Nanobody binding to bacterial ribosomal protein uL23

The nanobody covers a surface of uL23, a protein of the large ribosomal subunit, that brings together the N-terminal stretch, a helix from the middle of the chain and the C-terminal end. Binding here is a structure model's prediction, as is every contact, and nothing has been measured in an assay.

Target sequence: MKDPRQVLRTLLISEKSLASRAKNNDYVFEVDRNANKIDIKNAIEKLYNVKVEKVMTMNNPGKQRRMGRYRPGYTPEWKKAIVKLAKDQKIQEFENL

Starting nanobody: QVQLQESGGGLVQPGGSLRLSCAASGRSISTYNMSWFRQAPGKEREFVAVASKGGGDTFYADSVQGRFTVSRDDAKNTVYLQMNSLKPEDTAVYYCAIIARDESGYLRWYWGQGTQVTVSA

Here is the predicted structure of the unmutated complex.
Amino acid sequence: MKDPRQVLRTLLISEKSLASRAKNNDYVFEVDRNANKIDIKNAIEKLYNVKVEKVMTMNNPGKQRRMGRYRPGYTPEWKKAIVKLAKDQKIQEFENL
Amino acid sequence: QVQLQESGGGLVQPGGSLRLSCAASGRSISTYNMSWFRQAPGKEREFVAVASKGGGDTFYADSVQGRFTVSRDDAKNTVYLQMNSLKPEDTAVYYCAIIARDESGYLRWYWGQGTQVTVSA
Repeated sequence: MKDPRQVLRTLLISEKSLASRAKNNDYVFEVDRNANKIDIKNAIEKLYNVKVEKVMTMNNPGKQRRMGRYRPGYTPEWKKAIVKLAKDQKIQEFENL
Repeated sequence: QVQLQESGGGLVQPGGSLRLSCAASGRSISTYNMSWFRQAPGKEREFVAVASKGGGDTFYADSVQGRFTVSRDDAKNTVYLQMNSLKPEDTAVYYCAIIARDESGYLRWYWGQGTQVTVSA
């Protein structure tokens, strides 16, 4: 089982992710490309002591740097996870504290 | 460890402009999404804007869309918030923030000390 601290890379914050948190009780993470849904669920439940209801993952393509032309050193592909918590659960570490 | 220090706040008339700066030290910001939040008296801290790492997209709260512009200069380790068409409801302490790992490897918020913005006639 993967080390939970290596599975989660960062929390993704945007107007869209905050709206989705309010509407659907989910949190959006960048995660290790090699992590599967089980790894992600276990990591969040162990690190933040919450119950995860559902995990969705998707691979996002890397982005080219915008300097007017294509350059070597593309940002790598990355994996996004949308993690829905069980009813009435919140990750307090990520609330407005 | 990362330390964030905001500056550029002040008193401004409605319709005016201010530019906030957030200088980071201890870590390069080049690999972090840099966020702005604000907190008005008696209210919870709310999201304002984010400048994504790697020259990525910017995102804004609906209440500031079209009036505020976030930008970053990774070489100077600094993020900026240009605030135009300021309204009294923009009055708040403005905080710069990142999510990064602590010494135990847990993701957490790191916050600056804040800079006061007051918009009044």

Numbering runs sequentially along each chain, without an antibody scheme. At the start, the nanobody's CDR3 lies against target R5, L8, T10, L11, I13, L47, Y48 and F94. Framework F47 covers target I13, S14, E15 and L18, and K53 in CDR2 pairs with target E30. All swaps are in the nanobody. Each mutant is made from and compared with the reference, the best design so far.

F59W/R101E/G105R/Y106I is predicted to bind more weakly. The model cannot place it reliably, so only the old contacts offer clues. R101 hydrogen-bonds to the backbone of target R5 and L8, a donor role that glutamate cannot fill, and Y106 rests on target L47. F59 and G105 only graze the target. No single swap can be blamed.

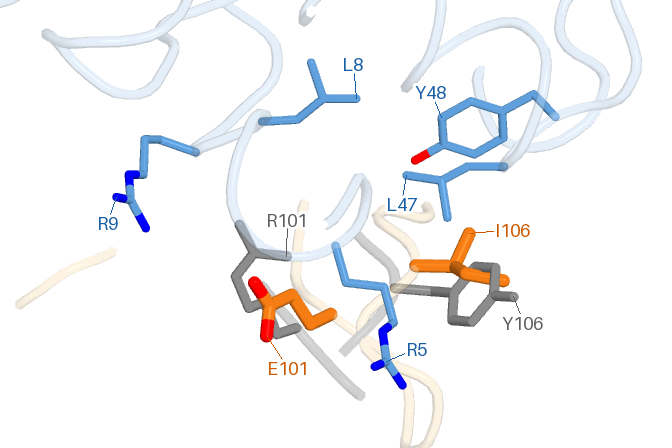
Y106I and R101E near target R5, L8, L47 and Y48, with old side chains gray, new ones orange and target residues blue. The close-ups each come from a single predicted structure, whose polar contacts are dashed; the text follows the consensus of the predictions, so the two can differ.

For I99T/G105R, the predicted effect is strongly negative, and the pose is uncertain. In CDR3, threonine offers less hydrophobic surface than the isoleucine that sits against target L11, while arginine adds bulk and positive charge near target R5. Either could be responsible.

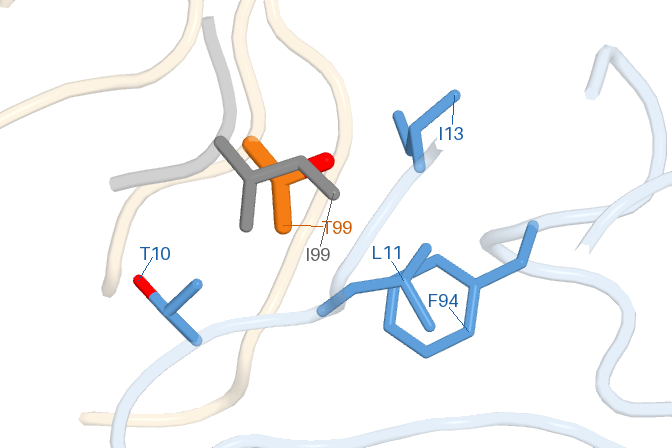
I99T beside target T10, L11, I13 and F94.

G54I/S104G/G105Y/L107F is predicted to bind much more weakly, with no dependable placement. The three small residues it replaces have little or no contact, but L107 fits among target L8, T10 and F94 and forms a backbone hydrogen bond with target Y48. A rigid ring may suit that space poorly, though the other swaps could also distort the loops.

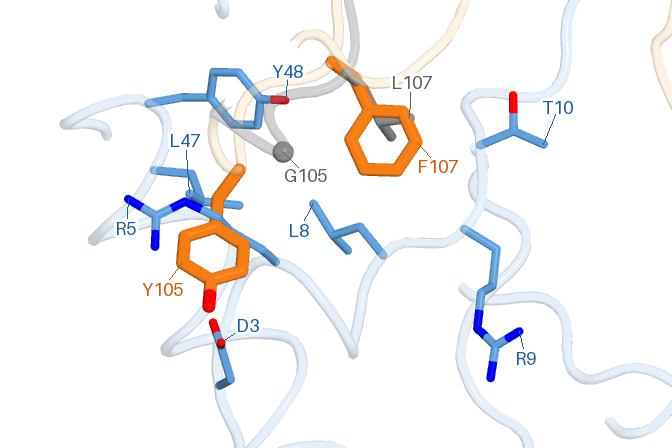
L107F and G105Y with target R5, L8, T10 and Y48.

G54F/W109F is predicted to bind more tightly and becomes the reference. F54 gives CDR2 a contact with target P76 where glycine has none. In CDR3, F109 keeps tryptophan's contacts with target I13 and F94 and adds L11 and L97, while nanobody L107 now reaches target F29. The smaller ring may settle better into this hydrophobic patch, but the two swaps share the credit.

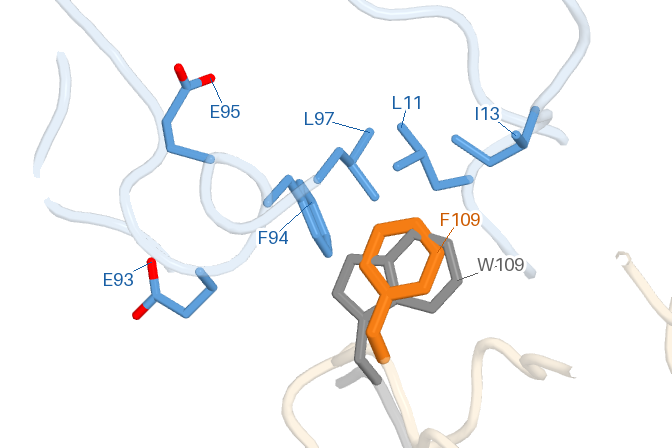
W109F among target L11, I13, F94 and L97.

L107K has a strongly negative predicted effect, leaving no trustworthy pose. In the reference, the leucine is surrounded by target L8, R9, T10, F29 and F94. Lysine would bring a charge into a largely nonpolar site beside an arginine, which probably explains the loss.

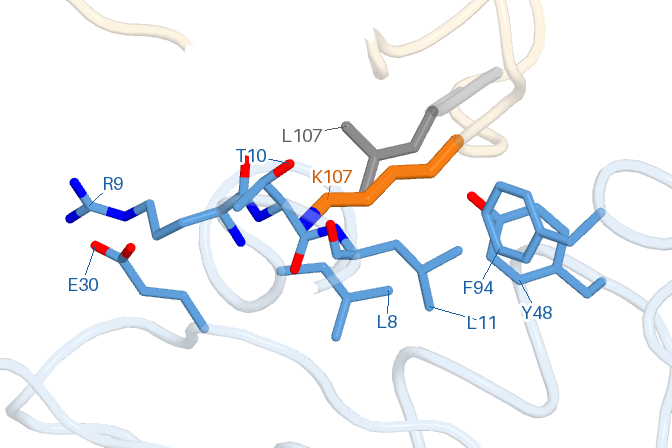
L107K with target L8, R9, T10, Y48 and F94.

S52T/K53R/F54G/Y106W is predicted to bind far more weakly, and the model finds no convincing placement. The mutant gives up the ring on target P76 and enlarges the residues facing target E30 and L47. It also adds a branch at CDR2 position 52, which has no stable contact. These effects cannot be separated.

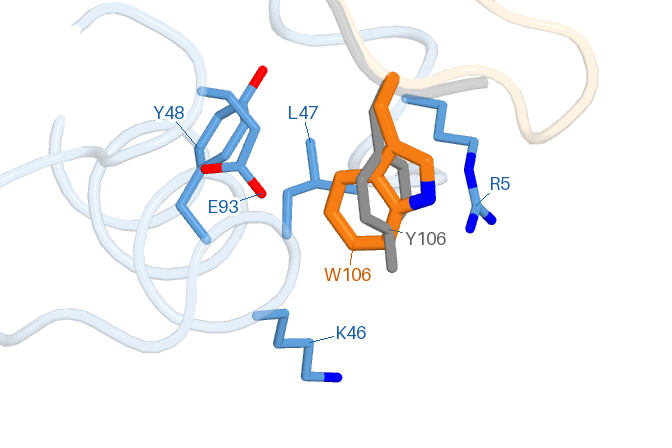
Y106W near target K46, L47, Y48 and E93.

The predicted effect of D57E/R101P/G105L/Y106N is strongly negative, again without a reliable pose. In the reference, D57 in CDR2 forms a salt bridge with target K63, and glutamate changes its reach. Proline removes the hydrogen bonds of R101 and, together with the loss of glycine at 105, may restrict CDR3. Asparagine offers little surface to target L47.

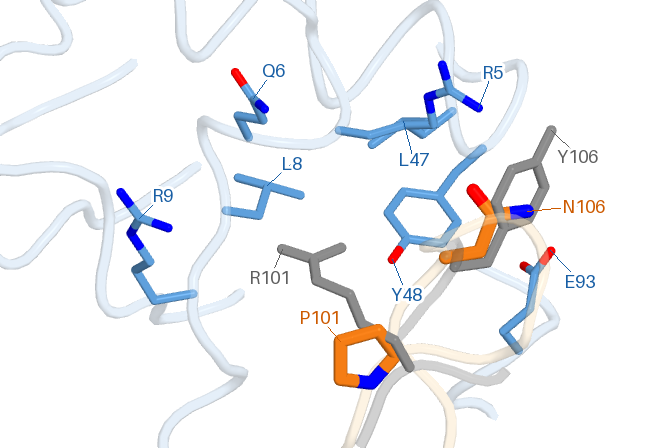
R101P and Y106N near target R5, L8, L47 and Y48.

K53R alone is predicted to bind more weakly. Arginine forms a salt bridge with target E30 just as lysine does, so the contacts do not explain the drop.

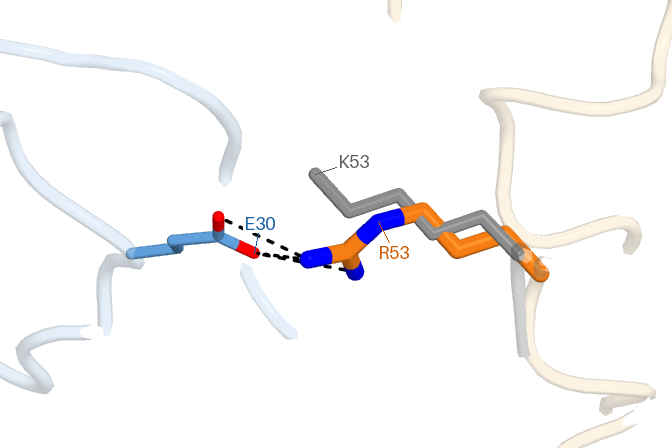
K53R and target E30.

V50Y/D57G/R101M/S104Q is predicted to bind much more weakly, and its position on the target is unresolved. It removes the side chains that bond to target K63 and to the backbone of target R5 and L8. It also puts a large ring at CDR2 position 50, where valine only brushes target I13.

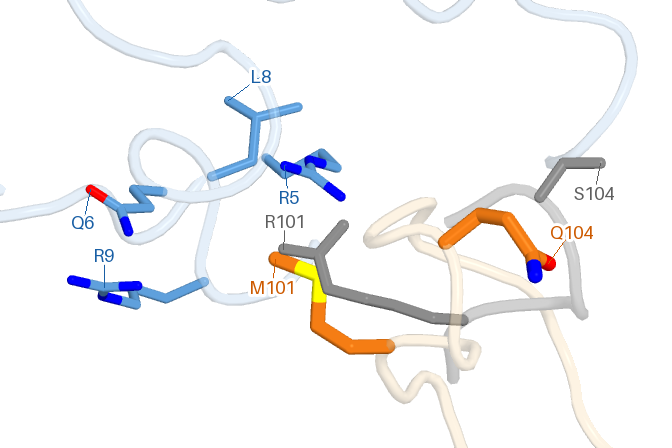
R101M and S104Q near target R5, Q6, L8 and R9.

With D57G alone, the predicted effect is also strongly negative and the pose uncertain, so this swap could account for the previous result. Glycine removes the charge that pairs with target K63 and may also loosen CDR2.

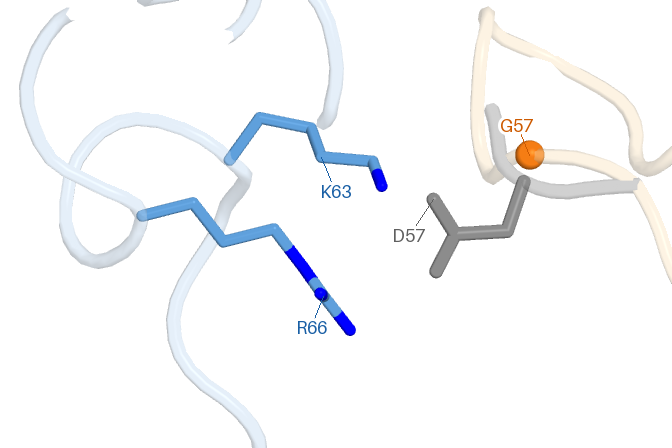
D57G with target K63 and R66.

F54Y/D57E/R101G/Y106H leaves predicted binding about the same, and the reference stays. Neither E57 nor G101 holds a stable contact. In return, Y54 touches target T75 as well as P76, H106 lies against target L47 and Y48 and hydrogen-bonds to the L47 backbone, and nanobody F59 meets target S14. Gains may offset losses. The bonds from 57 and 101 are dispensable in this setting, so the D57G result may reflect flexibility or lost charge as much as the bridge itself.

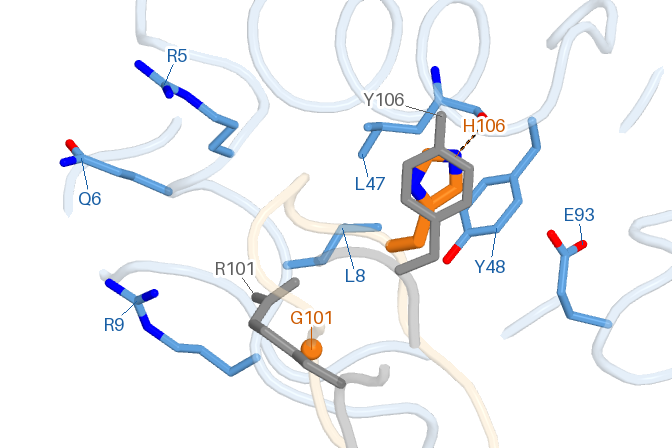
Y106H and R101G near target R5, L8, L47 and Y48.

S104D is predicted to bind more weakly. Aspartate, like serine, only skims target R5 and forms no salt bridge with it. Elsewhere, framework F37 loses contact with target I13 and nanobody L107 with target F29, which suggests an indirect effect on how the binder sits.

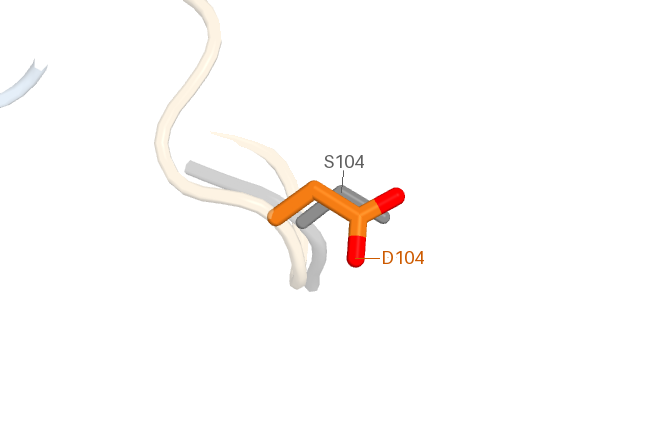
S104D, with no target residue close enough to be drawn.

For K53R/F54G/E103S/Y106R, the predicted effect is positive, and this mutant becomes the reference. R106 lies along target L47 and Y48 and forms a salt bridge with target E93, which nanobody R108 now touches too. R53 keeps the bridge to target E30 but sits near the like charge of target R9. The contact with target P76 is gone, and position 103 has no stable contact before or after. R106 is a plausible source of the gain, since K53R alone is unfavorable, but no mutant isolates it.

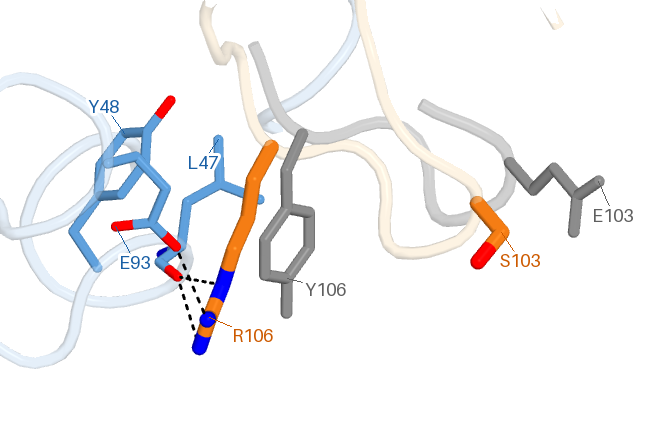
Y106R and E103S with target L47, Y48 and E93.

R108E/F109D is predicted to bind far more weakly and cannot be placed with confidence. It puts an acid where R108 meets target E93, and another where F109 covers target I13, F94 and L97. Charge repulsion and the cost of burying a carboxylate are both likely causes.

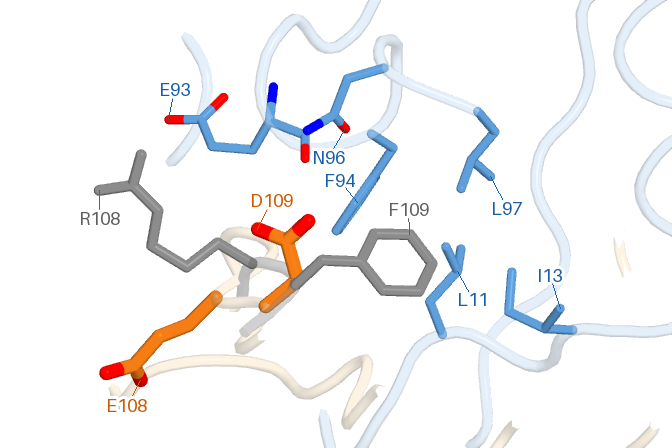
F109D and R108E with target I13, E93, F94 and L97.

F109M is predicted to bind more tightly and is carried forward as the reference. Methionine keeps the contact with target I13, gives up F94 and L97, and gains a backbone-to-backbone hydrogen bond with target E93. Nanobody F37, I99 and L107 pick up target L18, F94 and L8, respectively, while F37, R101 and L107 lose packing against target L97, R5 and F29. A flexible nonpolar side chain may let the backbone approach and its neighbors repack.

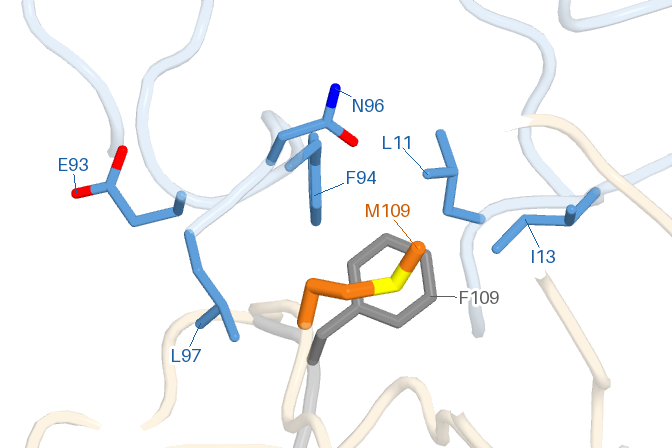
F109M among target I13, E93, F94 and L97.

The predicted effect of R53K/I99S is negative. K53 keeps the bridge to target E30 and adds a hydrogen bond to target T10. Of the isoleucine's contacts with target L11, I13 and F94, serine keeps only L11, although nanobody M109 now reaches F94. Lysine is the favored residue at 53 in the earlier comparison, so lost hydrophobic bulk at 99 is the likelier cause.

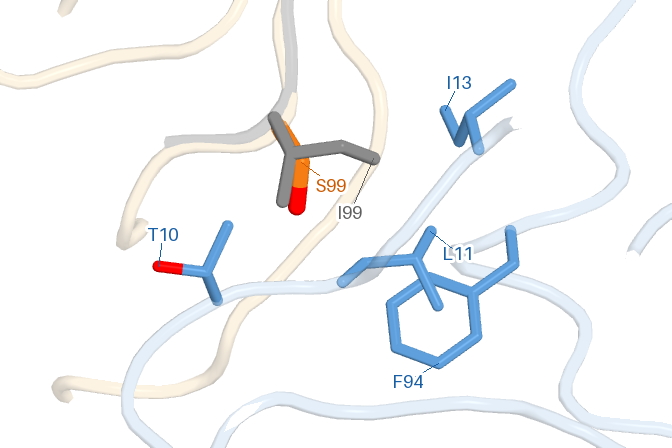
I99S beside target T10, L11, I13 and F94.

R101K is predicted to bind much more weakly. Lysine still hydrogen-bonds to the backbone of target R5 and L8, but the binder shifts, and nanobody F37, R108 and M109 lose their packing against target L18, E93 and I13. The shorter side chain may keep its bonds by pulling the binder out of place, which could explain why glycine, making no such bonds, is tolerated in another mutant.

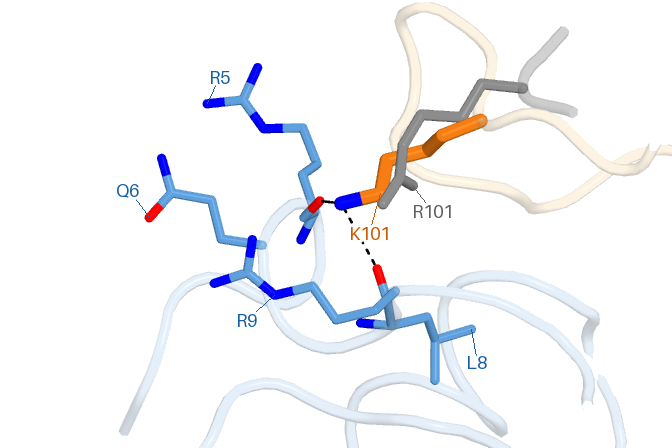
R101K with target R5, Q6, L8 and R9.

The best design is the reference that F109M produces, which differs from the start by K53R/E103S/Y106R/W109M. It is predicted to bind much more tightly than the starting nanobody, with moderate confidence in the modelled interface.

Final nanobody: QVQLQESGGGLVQPGGSLRLSCAASGRSISTYNMSWFRQAPGKEREFVAVASRGGGDTFYADSVQGRFTVSRDDAKNTVYLQMNSLKPEDTAVYYCAIIARDSSGRLRMYWGQGTQVTVSA

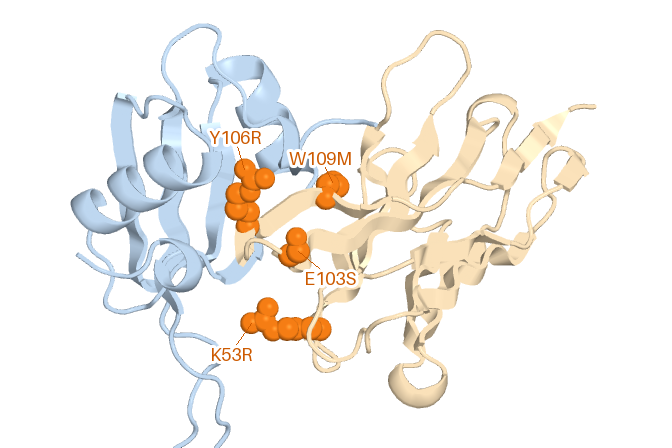
The final complex, with the target pale blue, the nanobody pale orange and side chains that differ from the start as orange spheres.

The predictions favor a hydrophobic center over target L8, L11, I13, L18 and F94. The nanobody supplies it with leucine at 107, isoleucine at 99 and methionine at 109, which does better than phenylalanine. Framework F37 and F47, never varied, complete the cover. Around the edge, the favored design has R106 lying on target L47 and Y48 and pairing with E93, R108 beside that same glutamate, and R101 bonding to the backbone of target R5 and L8. In CDR2 it has a basic residue at 53 for target E30, with no evidence that arginine beats lysine, and aspartate at 57 for target K63.

The predictions disfavor lysine at nanobody positions 101 or 107, glycine at 57 and aspartate at 104, each tested alone. Small polar residues at 99, acids at 108 and 109, and larger residues in place of G105 also look unfavorable, though they appear only alongside other swaps.